# Sixteen residue replacements in a designed binder, one round at a time

The target is an antitoxin SocA-like Panacea domain-containing protein from unclassified Candidatus Rokubacteria.

Target sequence: MDAKTGDRLAREKLRELVLHIAHQSQDDPAFGSTKLNKILFFADFIAYRKHGRSITNAEYQKLEFGPAPRIIKPLLEDMIENEAIVEQVVDRFGYRQKRIVPLKFPNLDDFTAEQIAVVDQIIMLLRQKNAKDVSDLSHDFIGWKLARFGETIPYGVALVRRREPTETERAHGLSLKEEAEACLAR

Starting binder sequence: NFDPNKGVYLSKKQFKAVVRLYMRKIEEIQKKDKKTKKDKEELEELFALLYEAISDYQRQQARKQ

Computed backbone of the complex, before any changes:
């Protein structure tokens, strides 16, 4: 699949997921663009962890308030222009929040039931506001926190699980860097 | 319980990318003259992540042969 076709497919899948997530989040007072981006990120990276491929094939970058699809801003602007969504500014306790309100139903024909189930599970997890569950999920993907502002977050961070280091691993610090470099040279 | 790494391994591209993220942070912490308890704990976690990435990649390379 060439890069131009892959970018178009990622944009099309992201569009429908934005609509789906916005529909499922209409009664969530905390739903906005930051939460949308987190839902997309965790869904794509969890799918990659489970199956070796993401749902959307979108590239993710590190932004100030978390990971986001690189194309999300121009995508949302296009969706507003084409009347698929509208942004509403609402006041919450003196704080202005931009909400994404869907104007169309999603077309989910190109998604599997398992892919949508992953999305829905993440929507529910982040809606519950259980700090431990959200913290545990974020710690599983610590690699995104290590990215610098604007850097691509590689999908490989989904495949390296965080665990307690063994005594041997604690002792091997510098030699691990050399071993990693040797593996790369091969 | 799902084992997320069963049958899904790091490609060379993904291995290179994650290893560079981990090594960059390790080097930043190791350059400090004074390391906090948090710094030392983070360093240990990064070494564990690096071990896991190398192990996954080596298993993949062995299966190709």
């Amino acid at each position: 699949m060439d890069a131009k076709t892959g970018d178009r497919l990622a944009r099309e899948k992201l569009r429908e997921l934005v609509l789906h997530i916005a529909h499922q989040s209409q009664d969530d007072p905390a739903f906005g663009s930051t939460k949308l981006n987190k839902i997309l990120f965790f869904a794509d990276f969890i799918a990659y962890r489970k199956h070796g491929r993401s749902i959307t094939n979108a590239e993710y970058q590190k932004l100030e308030f978390g990971p986001a699809p690189r194309i999300i801003k121009p995508l949302l602007e296009d969706m507003i222009e084409n009347e698929a969504i509208v942004e509403q500014v609402v006041d919450r306790f003196g704080y202005r929040q931009k909400r994404i309100v869907p104007l169309k139903f999603p077309n989910l024909d190109d998604f599997t039931a398992e892919q949508i189930a992953v999305v829905d599970q993440i929507i529910m997890l982040l809606r519950q506001k259980n700090a431990k569950d959200v913290s545990d999920l974020s710690h599983d993907f610590i690699g995104w926190k290590l990215a610098r502002f604007g850097e691509t977050i590689p999908y490989g961070v989904a495949l390296v699980r965080r665990r307690e280091p063994t005594e041997t691993e604690r002792a091997h610090g510098l030699s691990l860097k050399e071993e990693a470099e040797a593996c790369l040279a091969r | 319980n799902f084992d997320p790494n069963k049958g899904v391994y790091l490609s060379k591209k993904q291995f290179k990318a994650v290893v560079r993220l981990y090594m960059r942070k390790i080097e930043e912490i190791q350059k400090k003259d004074k390391k906090t308890k948090k710094d030392k704990e983070e360093l240990e976690e990064l070494f564990a992540l690096l071990y896991e990435a190398i192990s996954d990649y080596q298993r993949q390379q062995a299966r190709k042969q």

Every structure and every binding result described here is computed; none has been measured in a laboratory.

Round 1. The replacement is alanine 17 to leucine, in the binder's first helix. Scoring it suggests unchanged binding to the target, so the starting design remains the baseline. Ala17 lies against the target's Pro154, and Leu17 does the same. Nearby, the binder's Gln14 loses its packing against the target's Tyr155. The larger greasy side chain probably adds little because it meets the same single proline.

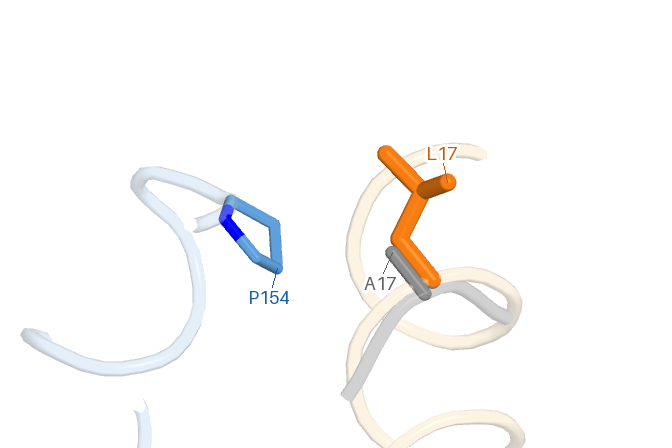
Alanine 17 to leucine beside the target's Pro154, with the old side chain in gray, the new one in orange and the target's residue in blue. These views use one predicted model apiece and draw its polar contacts as dashes; a bond that most other predictions lack is treated as absent in the text.

Round 2. Two replacements come together in the first helix: methionine 23 to lysine and glutamine 30 to phenylalanine. Carrying both, the binder is predicted to form a far weaker interaction with the target than the baseline does, and neither is kept. Met23 touches the target's Lys177 and Glu181, while Gln30 has no lasting contact. With the pair in place, the model finds no reliable placement for either new side chain. Lysine's positive charge near Lys177 may be unwelcome, but Glu181 could offset it, and the pair cannot be separated.

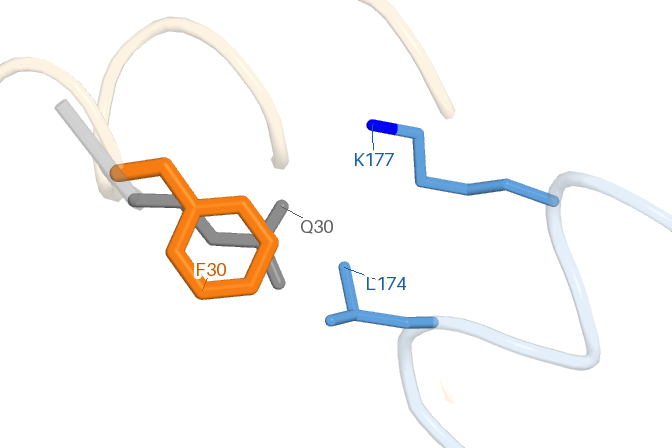
Glutamine 30 to phenylalanine, laid onto the earlier design's pose, near the target's Leu174 and Lys177.

Round 3. Leucine 10 to proline changes the loop that precedes the first helix. The binder bearing it is expected to engage the target less tightly than the baseline does, so Leu10 stays. Leu10 rests against the target's Gly156, Leu159 and Val160; Pro10 touches only Tyr48. Val8 also loses its contacts with His51, Gly52 and Leu159. Tyr9 picks up Gly156 and Leu159, and the side chain of Lys16 gains a hydrogen bond to the backbone of Leu184. A likely reason for the loss is that proline gives up leucine's greasy contacts, and the gains nearby do not make up for them.

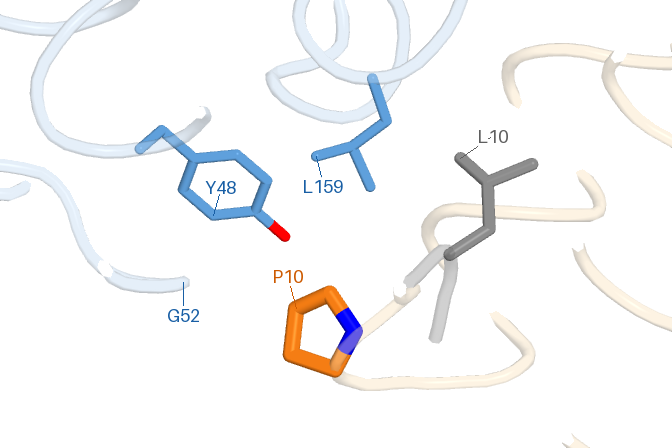
Leucine 10 to proline, with the old binder laid onto the new pose, near the target's Tyr48, Gly52 and Leu159.

Round 4. This round pairs arginine 24 to glutamine, in the first helix, with tyrosine 51 to valine, in the second. Here the pair is predicted to lower binding by a wide margin, and the baseline stands. Arg24 forms a salt bridge with the target's Glu151 and hydrogen-bonds to the backbone of Leu146, although it also sits near the like-charged Arg148. Tyr51 lies against Glu169 and Leu176. Neither new side chain is placed with confidence. Uncharged glutamine cannot keep the salt bridge, and valine is smaller than tyrosine; either change, or both, may be responsible.

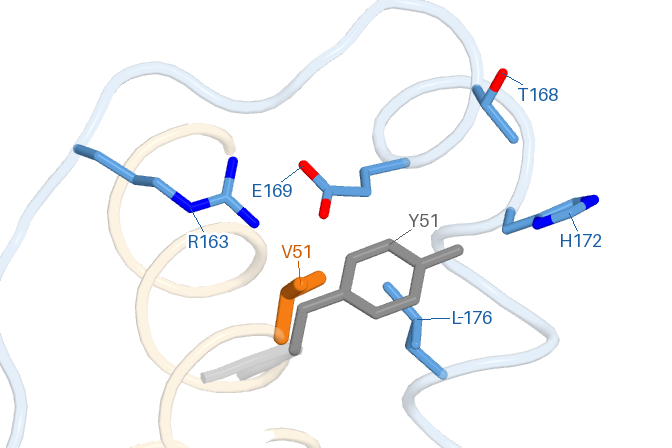
Tyrosine 51 to valine near the target's Arg163, Thr168, Glu169, His172 and Leu176.

Round 5. Glutamate 28 to arginine, in the first helix, is made together with glutamate 42 to asparagine, in the second. The predicted binding outcome for the pair, with the baseline as the point of comparison, is a large loss, and both glutamates stay. Glu28 forms a salt bridge with the target's Arg148, whereas Glu42 only grazes Leu146. The model gives no trustworthy position for either new residue. Arginine at 28 would set positive against positive, a plausible cause, but this round does not test it alone.

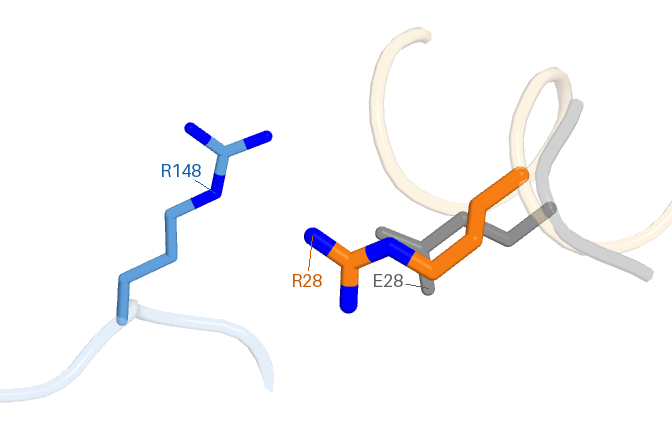
Glutamate 28 to arginine near the target's Arg148.

Round 6. Both replacements are in the second helix: tyrosine 51 to lysine and alanine 53 to phenylalanine. The modelled affinity they confer exceeds that of the baseline, so both are carried forward. Lys51 touches the same target residues as Tyr51, Glu169 and Leu176. Phe53 keeps Ala53's contact with Val160 and adds Leu159. Elsewhere, Lys16 gains hydrogen bonds to the backbone of Leu184 and Arg186, while Leu10 and Gln14 each lose packing on Gly156. The broad aromatic ring at 53 may help by covering more greasy surface, although this round alone cannot divide the credit.

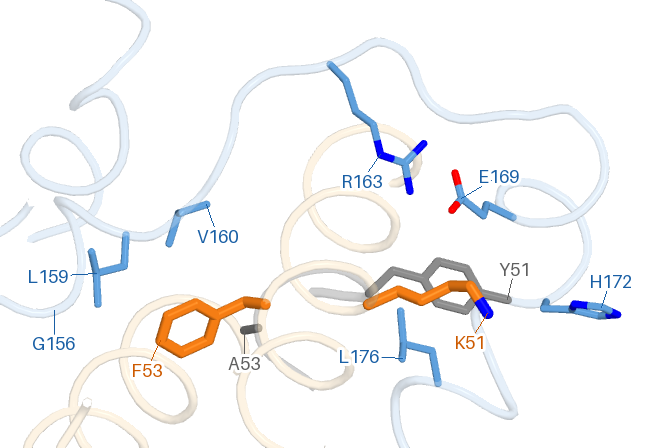
Tyrosine 51 to lysine and alanine 53 to phenylalanine near the target's Gly156, Leu159, Val160, Arg163, Glu169, His172 and Leu176.

Round 7. Valine 18 to leucine is a replacement in the first helix. Scoring it suggests much poorer binding to the target, so Val18 remains. In the baseline, Val18 touches the target's Pro154, Gly156 and Val157; Leu18 loses Pro154. Gln14 gives up its hydrogen bonds to the backbone of Tyr155 and Gly156 and forms one with Tyr48 instead. Perhaps the larger leucine fits poorly here and disturbs its neighbours.

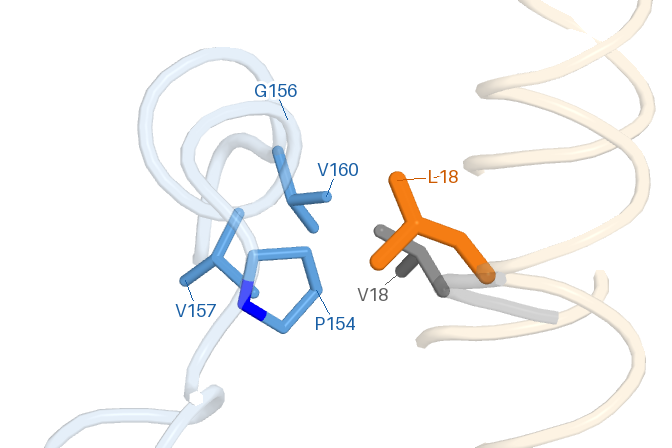
Valine 18 to leucine near the target's Pro154, Gly156, Val157 and Val160.

Round 8. Lysine 51 to tyrosine restores the starting residue in the second helix, while Phe53 stays in place. Carrying it, the binder is predicted to form an interaction with the target that matches the baseline's, and Lys51 is retained. Both side chains touch the target's Glu169 and Leu176. This sheds light on round 6: with Tyr51 back, the predicted improvement persists, so Phe53 probably accounts for most of it.

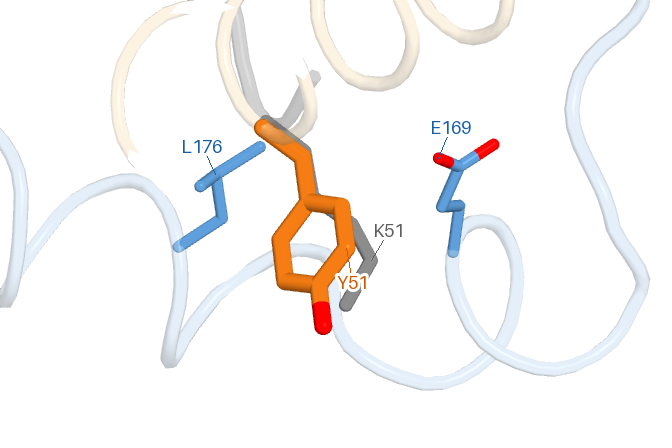
Lysine 51 to tyrosine near the target's Glu169 and Leu176.

Round 9. Asparagine 5 to alanine falls in the binder's opening loop. The binder bearing it is expected to engage the target as tightly as the baseline does; Asn5 stays. In the baseline, Asn5 only brushes the target's Leu159, and Ala5 makes no lasting contact. With so little to lose, a neutral result is unsurprising. Lys51 also gains a salt bridge with Glu179.

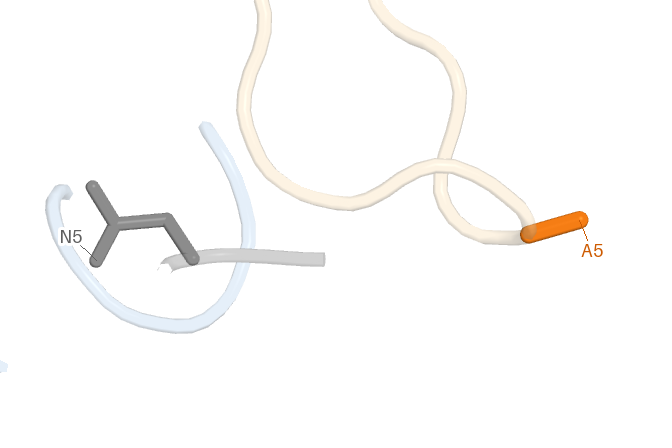
Asparagine 5 to alanine, with the old binder laid onto the new pose and no target residue close enough to be drawn.

Round 10. Position 17 in the first helix returns, now as alanine 17 to isoleucine. Here the replacement is predicted to lower binding sharply, so Ala17 stays. Ile17 still touches the target's Pro154, but nearby contacts disappear: Val18 with Pro154, Leu21 with Ala147 and Tyr22 with Gly143. Size alone is a poor explanation, since leucine, equally large, is neutral in round 1, albeit on the earlier baseline. The contacts do not settle why isoleucine fares so badly.

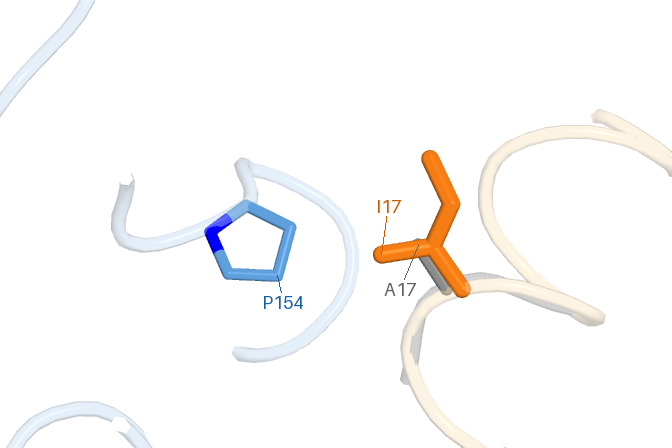
Alanine 17 to isoleucine near the target's Pro154.

Round 11. Phenylalanine 2 to methionine lies near the start of the opening loop. The predicted binding outcome, with the baseline as the point of comparison, is a wash, and Phe2 stays. Phe2 rests against the target's Leu159, while Met2 has no lasting contact. Lys51 exchanges its packing on Glu169 for a salt bridge with Glu179. The aromatic contact at position 2 therefore appears dispensable.

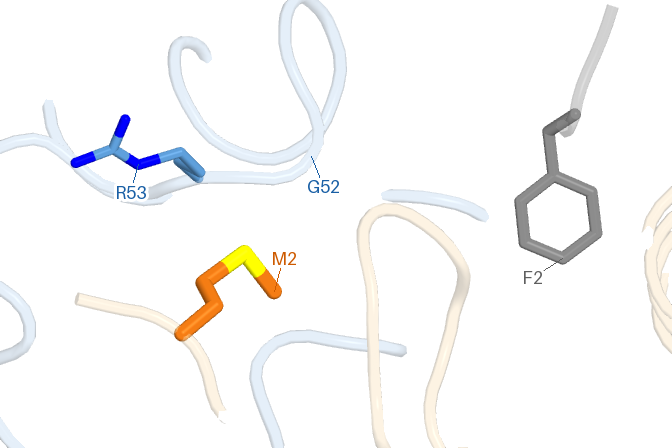
Phenylalanine 2 to methionine, with the old binder laid onto the new pose, near the target's Gly52 and Arg53.

Round 12. Asparagine 5 to tyrosine, in the loop, is paired with tyrosine 22 to tryptophan, in the first helix. The computed affinity conferred by the pair equals that of the baseline, and neither is adopted. Tyr5 lies more firmly against the target's Leu159 than Asn5 does. Trp22 keeps Tyr22's contacts with Leu146 and Val160 but loses Gly143. Arg24 also loses its hydrogen bond to the backbone of Leu146. Gains and losses may cancel, though the two effects cannot be separated.

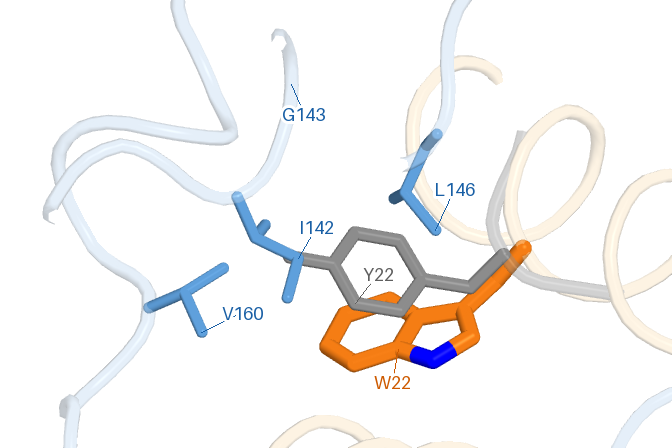
Tyrosine 22 to tryptophan near the target's Ile142, Gly143, Leu146 and Val160.

Round 13. Leucine 21 to asparagine is a replacement in the first helix. Scoring it suggests far poorer binding to the target, and Leu21 stays. Leu21 touches the target's Leu146, Ala147 and Pro154, a greasy patch. The model cannot place Asn21 reliably. The likeliest reason is polarity: asparagine is a poor substitute for leucine against such a surface.

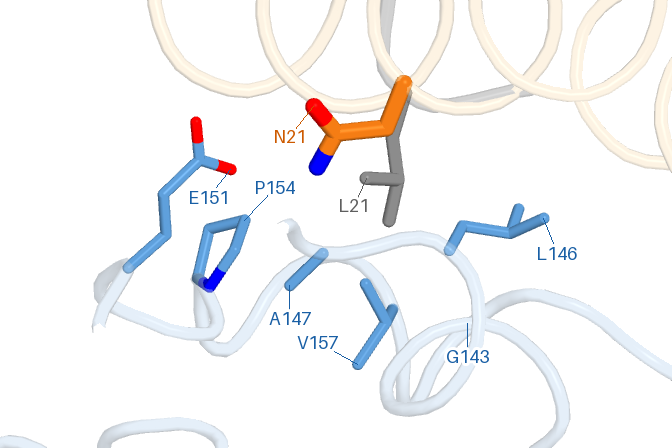
Leucine 21 to asparagine near the target's Gly143, Leu146, Ala147, Glu151, Pro154 and Val157.

Round 14. Phenylalanine 47 to tyrosine and glutamate 52 to aspartate are made together in the second helix. Carrying both, the binder is predicted to form an interaction with the target that matches the baseline's, so the originals stay. Tyr47 retains Phe47's contacts with Gly173, Leu176 and Lys177. Glu52 forms salt bridges with Arg161 and Arg163; Asp52 keeps only the one with Arg163. Both swaps are conservative, preserving the aromatic ring and the negative charge, which may be why little changes.

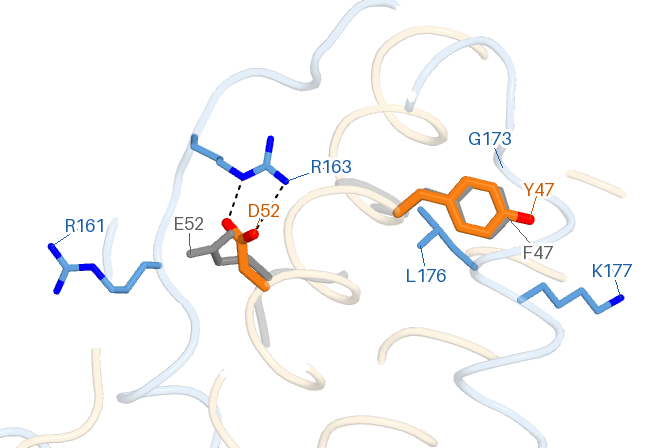
Phenylalanine 47 to tyrosine and glutamate 52 to aspartate near the target's Arg161, Arg163, Gly173, Leu176 and Lys177.

Round 15. Leucine 49 to methionine is a replacement in the second helix. The binder bearing it is expected to engage the target more tightly than the baseline does, so Met49 is carried forward. Leu49 touches the target's Val160; Met49 touches Val160 and Arg162. Gln14 gains packing on Pro154, while Gln30 loses a hydrogen bond to Lys177 and Phe47 loses contact with the same lysine. Methionine's longer greasy chain may help by reaching both neighbours.

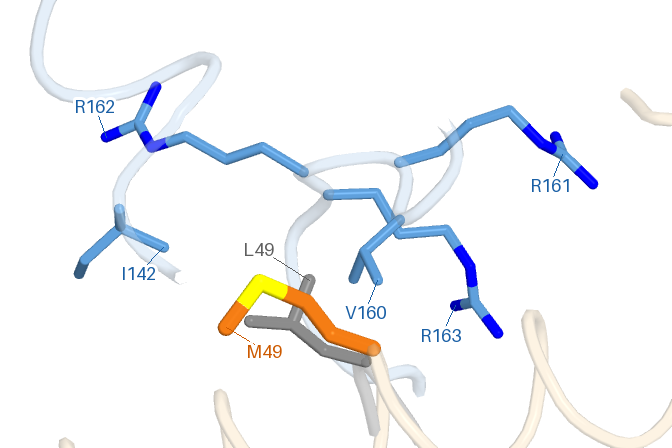
Leucine 49 to methionine near the target's Ile142, Val160, Arg161, Arg162 and Arg163.

Round 16. Tyrosine 22 to phenylalanine, in the first helix, is paired with glutamate 44 to alanine, in the second. Here the pair is predicted to keep binding steady, and neither is adopted. Phe22 still touches the target's Leu146 and Val160 but loses Gly143. Ala44 still rests against Pro165 and Arg170 but cannot form Glu44's salt bridge with Arg170. The binder's Glu41 now forms one there, which may compensate.

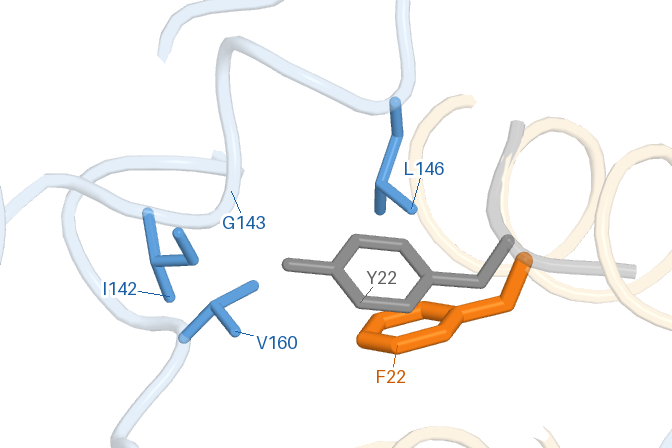
Tyrosine 22 to phenylalanine near the target's Ile142, Gly143, Leu146 and Val160.

The best design overall is the one from round 15, which differs from the start by Met49, Lys51 and Phe53.

Final binder sequence: NFDPNKGVYLSKKQFKAVVRLYMRKIEEIQKKDKKTKKDKEELEELFAMLKEFISDYQRQQARKQ

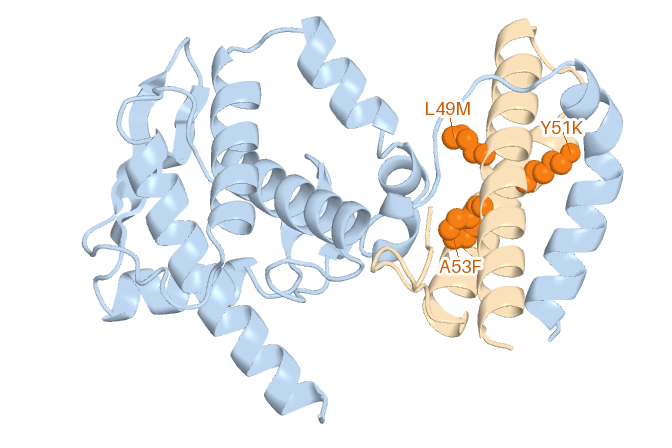
The whole final complex, with the target in pale blue, the binder in pale orange and the side chains that differ from the start as orange spheres.

What this target wants from a binder, as far as the predictions show, is a greasy core with charges matched around it. In the first helix they favor leucine at 21, against Leu146, Ala147 and Pro154, and valine rather than leucine at 18. Position 17 accepts alanine or leucine but not isoleucine. Position 22 appears to accept any of three aromatics, though tryptophan and phenylalanine were each tried alongside another change. In the loop, leucine at 10 is favored over proline.

In the second helix, the predictions favor phenylalanine at 53, against Leu159 and Val160, and methionine at 49, beside Val160 and Arg162. Lysine and tyrosine serve equally well at 51. An aromatic at 47 and an acid at 52, facing the target's arginines, hold up when varied together.

Some warnings remain tentative because the changes came in pairs: losing Met23, Arg24 or Glu28 coincides with large predicted losses, so keeping them is the cautious choice. Glu44 seems less critical, at least when Glu41 can take over its salt bridge. Positions 2 and 5 tolerate change and offer little leverage. Above all, the predictions favor avoiding a polar residue at 21 and treating even small changes of shape at 17 and 18 with care.